# Reading an antibody interface with ThiS, swap by swap

The target is the sulfur carrier protein ThiS from Verrucomicrobiae: MTITLNGKNNSTYKGPILVDEFLSILNLTEVPVLVELNGAAIKKSEFSSTNINDGAIIEIIQISAGG

The starting binder is an antibody Fv: VH: QVQLQQSGTELVMPGASVKMSCKASGYTSTREISHWVKQRPGQGLEWIGSILIRPGYVSHNEKFKGKATLTVDESSSTAYMQLSSLTSEDSAVYFCSRGHVTSPFEIYWGQGTSVTVSS VL: DIVLTQSPAILSVSPGERVSFSCRASQNVGNYLHWYQQRTNESPRLIIKYASTLESGIPSRFSGSGSGTDFTLSINSVESEDIADYYCQQQSGNTLTFGGGTKLELK

The site centers on a helical stretch of ThiS that includes Asp20, Glu21, Ser24, Ile25 and Leu26. On one side lie the strand residue Tyr13 and a loop from Lys14 to Leu18, and on the other is a loop from Asn27 to Pro32. Numbering is sequential along each chain, with no antibody scheme applied.

Nothing here is measured: the structures are modelled, and every effect on binding is a computed judgment of the modelled interface. Each mutant is compared with the template, meaning the best design so far. The first template is the starting Fv, which has no reliable placement on ThiS.

## The light-chain loops, CDR-H1 and CDR-H2

The first mutant combines light-chain tyrosine 32 to asparagine with light-chain asparagine 94 to valine, and predicted binding is about the same. CDR-L1 gives up an aromatic ring and CDR-L3 a polar amide, but neither version docks convincingly, so there are no contacts to compare.

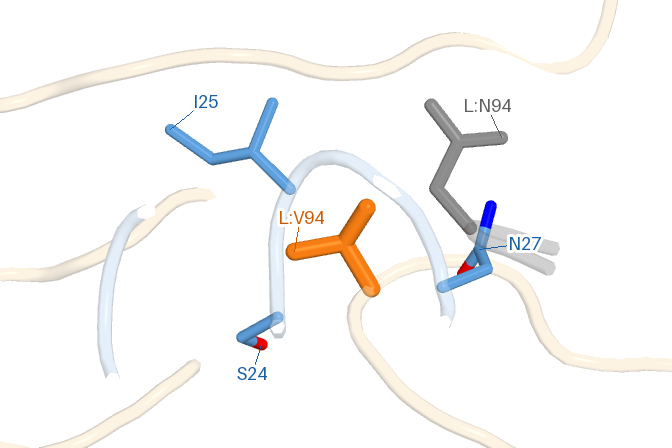
Light-chain asparagine 94 to valine near target Ser24, Ile25 and Asn27, with the old binder laid onto the new pose, the old side chain gray, the new one orange and target residues blue. Dashes in these pictures mark polar contacts in a single prediction; only those that persist from model to model count as bonds in the text.

Swapping heavy-chain leucine 52 to methionine gives a poorer predicted binder. Methionine keeps this CDR-H2 position hydrophobic while making it longer and more flexible. With the pose still uncertain, no contact can be blamed.

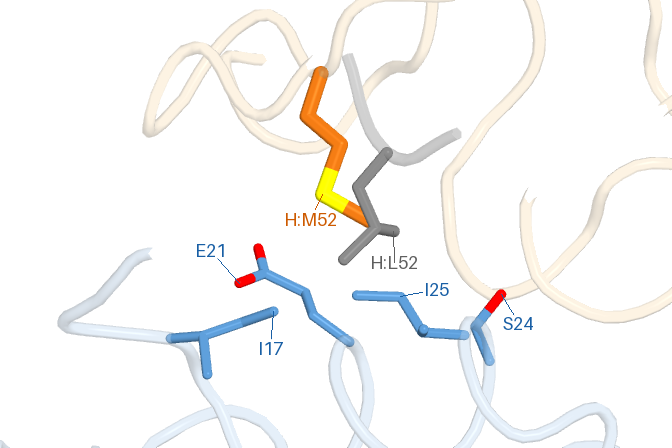
Heavy-chain leucine 52 to methionine, with target Ile17, Glu21, Ser24 and Ile25.

Heavy-chain tyrosine 57 to phenylalanine, paired with light-chain tyrosine 32 to asparagine, makes little predicted difference. The CDR-H2 swap removes a hydroxyl and leaves the bulky ring, and the Fv remains without a dependable pose.

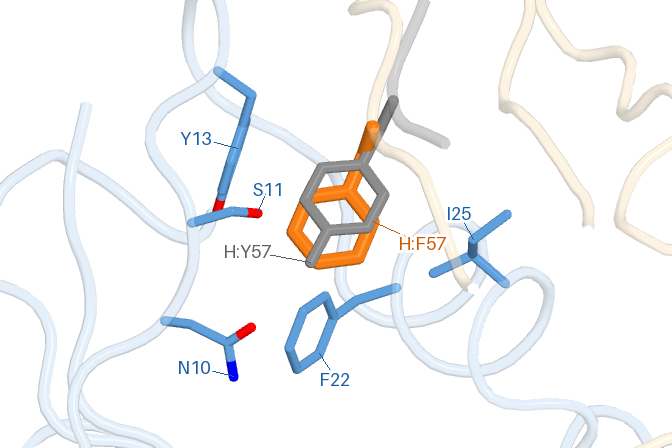
Heavy-chain tyrosine 57 to phenylalanine, with target Tyr13, Phe22 and Ile25.

On its own, light-chain tyrosine 32 to phenylalanine yields a comparable predicted binder. Docking stays unresolved, so this says little about what the hydroxyl might do in a formed interface.

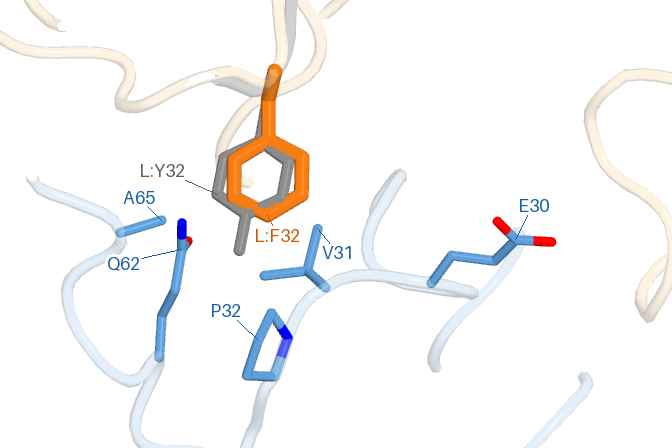
Light-chain tyrosine 32 to phenylalanine, with target Glu30, Val31 and Pro32.

The mutant with heavy-chain arginine 31 to tyrosine and heavy-chain proline 55 to glutamate is a poorer predicted binder. Removing a positive charge from CDR-H1 and adding a negative one to CDR-H2 could be unhelpful near an acidic helix. That is only a guess, since no trustworthy pose emerges and the swaps come together.

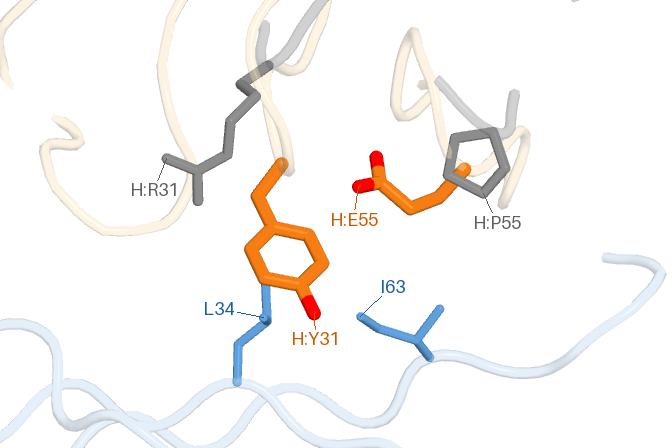
Heavy-chain arginine 31 to tyrosine and proline 55 to glutamate, with target Leu34 and Ile63 and the old binder laid onto the new pose.

Changing heavy-chain tyrosine 57 to alanine makes a better predicted binder. The Fv now has a credible pose, with the alanine nestled against target Tyr13 and Ile17. Neither tyrosine nor phenylalanine gave such a pose, so I infer that a ring is too large here, while a methyl group lets CDR-H2 approach this hydrophobic patch. This mutant becomes the template.

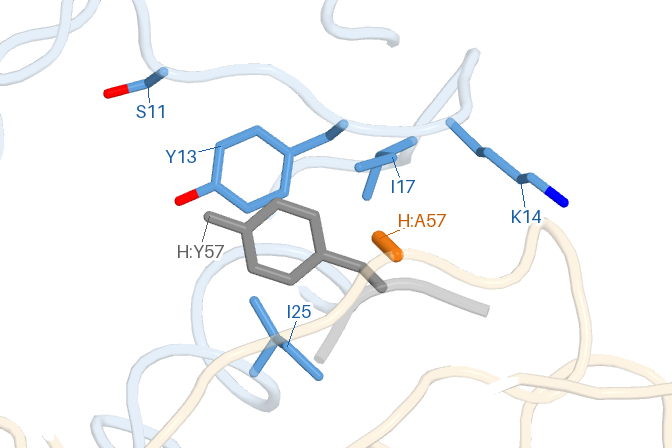
Heavy-chain tyrosine 57 to alanine, with target Tyr13, Lys14, Ile17 and Ile25.

## The target helix and the Asn27 loop

Heavy-chain isoleucine 51 to leucine plus heavy-chain threonine 102 to glutamine leaves predicted binding roughly level. In CDR-H3, the threonine rested against target Asp20, and the glutamine hydrogen-bonds to it. Meanwhile, heavy-chain position 51 loses its faint contact with target Ile25, and heavy-chain Ala57 comes away from target Ile17. The gain and losses may cancel, and the template stays.

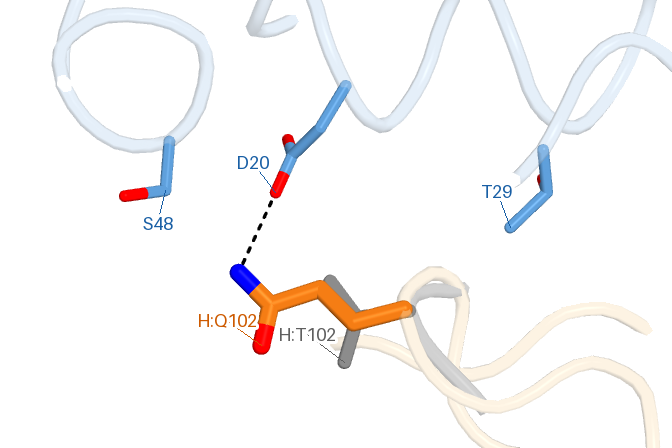
Heavy-chain threonine 102 to glutamine, with target Asp20, Thr29 and Ser48.

A better predicted binder comes from heavy-chain threonine 102 to histidine together with light-chain glycine 93 to proline. Histidine both hydrogen-bonds to target Asp20 and lies against it, whereas threonine only packed and glutamine only bonded. In CDR-L3, the glycine just grazed target Gln62, but the proline settles on target Leu28 and may also stiffen the loop.

Light-chain Asn94 trades a backbone hydrogen bond to target Asn27 for a backbone-to-backbone bond with target Leu26, and heavy-chain Arg31 now leans on target Glu21. Either swap could be responsible for the improvement, and both enter the template.

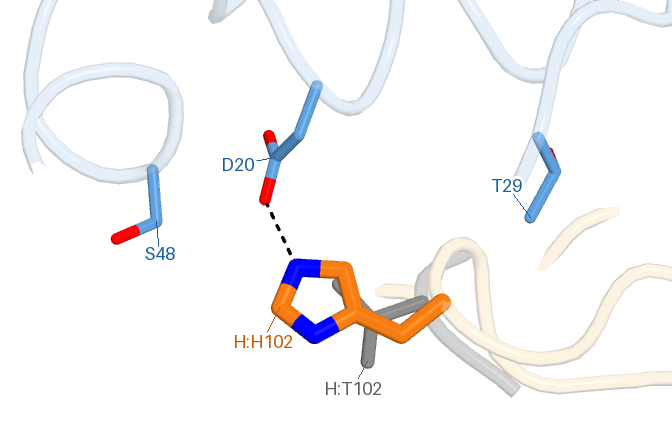
Heavy-chain threonine 102 to histidine, with target Asp20, Thr29 and Ser48.

With light-chain leucine 96 to phenylalanine, the mutant is an equivalent predicted binder. Both side chains sit against target Asn27, and light-chain Ser92 picks up a backbone hydrogen bond to that residue. There seems to be room for a ring but no clear reward, so leucine stays.

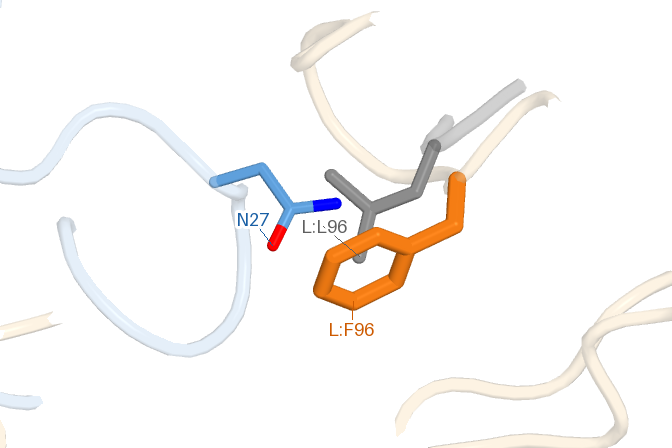
Light-chain leucine 96 to phenylalanine, with target Asn27.

Light-chain tyrosine 32 to serine and light-chain leucine 96 to tyrosine together hardly move the prediction. The small serine gives up the packing that the ring made with target Val31, while the new tyrosine keeps the contact with target Asn27 and adds a hydrogen bond. Elsewhere, light-chain Tyr50 meets target Glu30 and heavy-chain Ile33 leaves target Ser24. These changes may offset one another, and neither swap is kept.

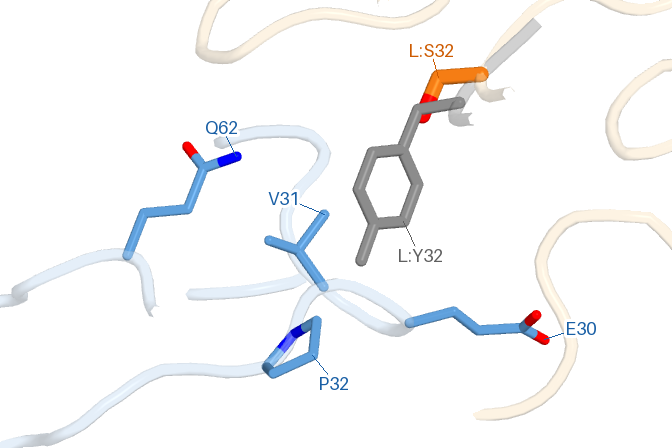
Light-chain tyrosine 32 to serine, with target Glu30, Val31, Pro32 and Gln62.

## The loops on either side of the helix

Combining heavy-chain proline 55 to aspartate with heavy-chain alanine 57 to glutamine produces a poorer predicted binder. The proline lay along target Lys14, Gly15 and Ile17. The aspartate loses that packing and puts a negative charge near target Glu21. The glutamine still touches target Tyr13 and reaches target Lys14, hydrogen-bonding to its backbone, but it drops the contact with Ile17.

Charge repulsion and lost hydrophobic contact are both plausible causes. An acid at heavy-chain position 55 also featured in the earlier glutamate mutant that fared worse, though neither acid is tested alone.

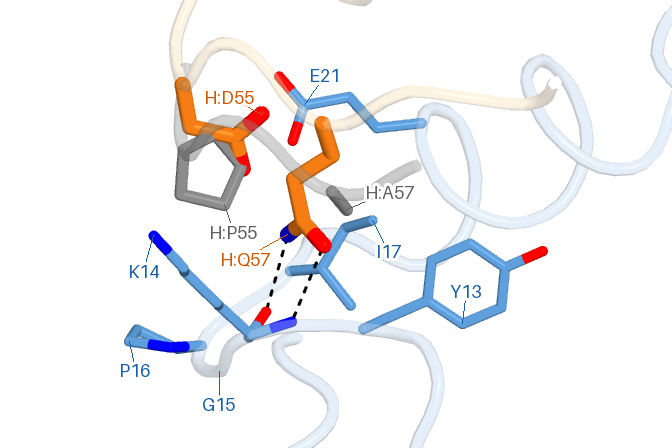
Heavy-chain alanine 57 to glutamine and proline 55 to aspartate, with target Tyr13, Lys14, Gly15, Ile17 and Glu21.

Heavy-chain serine 103 to aspartate, with light-chain proline 93 to glycine, also makes a poorer predicted binder. The CDR-H3 residue only brushes target Thr29 in either form. Restoring the glycine removes the packing against target Leu28, and light-chain Asn94 loses its backbone bond to target Leu26. This fits the idea that proline holds CDR-L3 in a useful shape, although the added charge could contribute too.

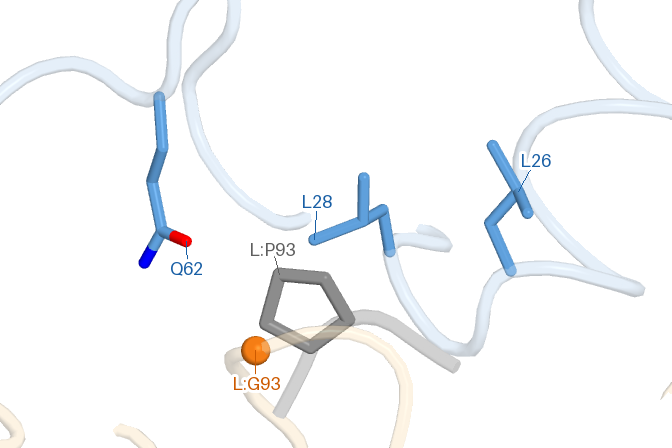
Light-chain proline 93 to glycine, with target Leu26, Leu28 and Gln62.

The mutant carrying heavy-chain proline 55 to glycine and light-chain leucine 96 to tyrosine is a better predicted binder. Glycine only skims target Lys14, Gly15 and Pro16, making less contact than proline did. However, its neighbor, heavy-chain Arg54, now packs against target Pro16 and Leu18. A more flexible turn with no added charge may be what lets the arginine settle there. The tyrosine again adds a hydrogen bond to target Asn27, and both swaps join the template.

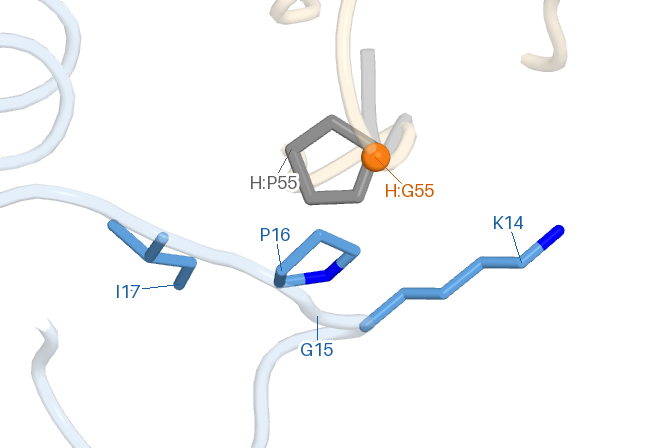
Heavy-chain proline 55 to glycine, with target Lys14, Gly15, Pro16 and Ile17.

## Around Glu30, Asn27 and Leu26

Heavy-chain phenylalanine 105 to tyrosine gives a similar predicted binder. The phenylalanine was only at the edge of target Glu30, and the tyrosine finds no stable partner on ThiS. Light-chain Tyr50 gains packing with target Glu30 and light-chain Gln91 bonds to the backbone of target Asn27, while heavy-chain Ile33 slips off target Ser24. The template is unchanged.

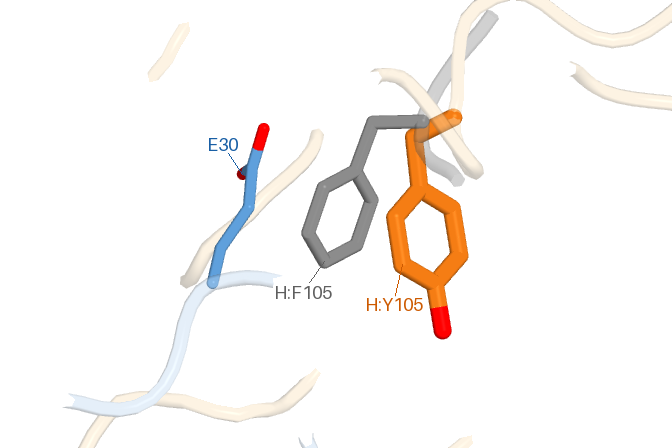
Heavy-chain phenylalanine 105 to tyrosine, with target Glu30.

Reverting light-chain tyrosine 96 to leucine leaves the mutant about as good a predicted binder. Leucine keeps the packing against target Asn27 but cannot hydrogen-bond, and light-chain Gln91 gains a bond to that residue's backbone. Because this mutant retains heavy-chain Gly55, it points to the glycine as the main source of the earlier gain. The tyrosine stays in the template but appears optional.

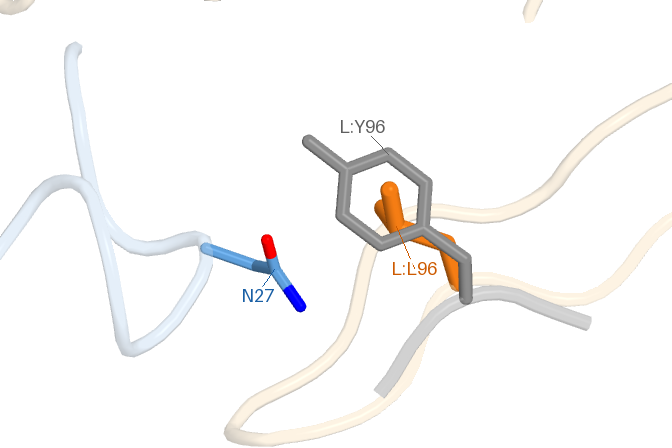
Light-chain tyrosine 96 to leucine, with target Asn27.

Heavy-chain valine 58 to leucine with light-chain asparagine 94 to leucine is a far poorer predicted binder. The contacts do not explain the drop. Heavy-chain position 58 remains in marginal contact with target Tyr13 and Ile25, and light-chain position 94 keeps both its packing and its backbone bond with target Leu26. Neither swap can be singled out, and both are dropped.

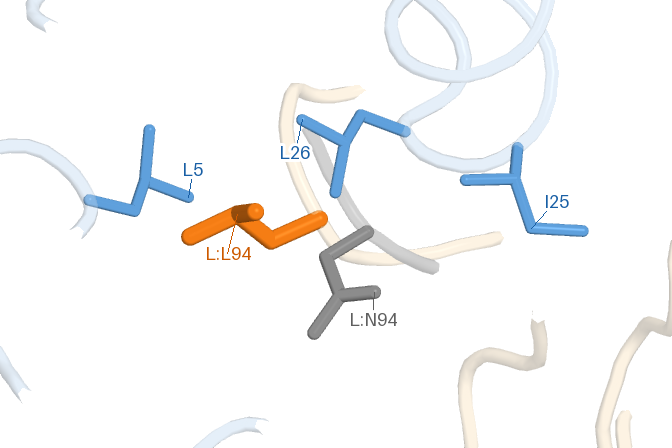
Light-chain asparagine 94 to leucine, with target Leu5, Ile25 and Leu26.

## The whole interface

The best design overall carries heavy-chain Gly55, Ala57 and His102 with light-chain Pro93 and Tyr96: VH: QVQLQQSGTELVMPGASVKMSCKASGYTSTREISHWVKQRPGQGLEWIGSILIRGGAVSHNEKFKGKATLTVDESSSTAYMQLSSLTSEDSAVYFCSRGHVHSPFEIYWGQGTSVTVSS VL: DIVLTQSPAILSVSPGERVSFSCRASQNVGNYLHWYQQRTNESPRLIIKYASTLESGIPSRFSGSGSGTDFTLSINSVESEDIADYYCQQQSPNTYTFGGGTKLELK

It is a far better predicted binder than the starting Fv, although confidence in its modelled interface is only moderate.

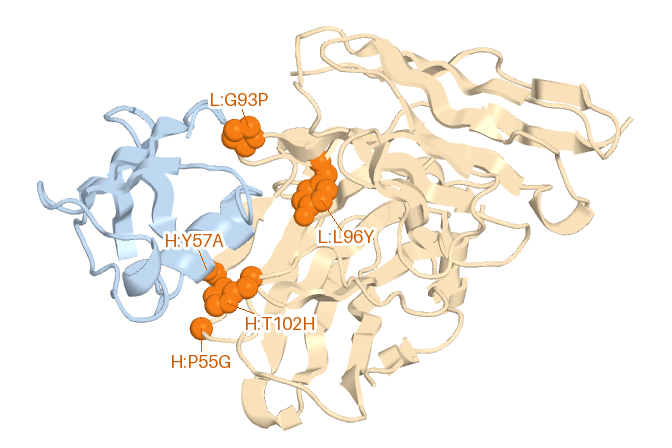
The final complex, with ThiS pale blue, the Fv pale orange and the side chains that differ from the start as orange spheres.

## What ThiS wants from a binder

At the target's acidic Asp20 and Glu21, the predictions favor positive charges and hydrogen-bond donors. Heavy-chain Arg31 forms salt bridges with both, heavy-chain Arg54 pairs with Glu21, and heavy-chain His102 bonds to Asp20. Further along the helix, hydrophobic heavy-chain Ile33, Leu52 and Val101 cover target Ser24 and Ile25.

Beside target Tyr13 through Leu18, they favor a compact CDR-H2, with alanine at heavy-chain position 57 and glycine at 55. Along target Leu26 to Leu28, they favor a CDR-L3 that makes backbone hydrogen bonds, through light-chain Ser92, Asn94 and Thr95, probably helped by light-chain Pro93. Light-chain position 96 accepts leucine, phenylalanine or tyrosine. Heavy-chain Pro104 and light-chain Tyr50 and Tyr32 complete the rim at target Thr29 to Val31.

The predictions argue against an aromatic ring at heavy-chain position 57 and the combination of leucines at heavy-chain 58 and light-chain 94. More tentatively, they also argue for avoiding methionine at heavy-chain 52 and acids at heavy-chain 55 or 103.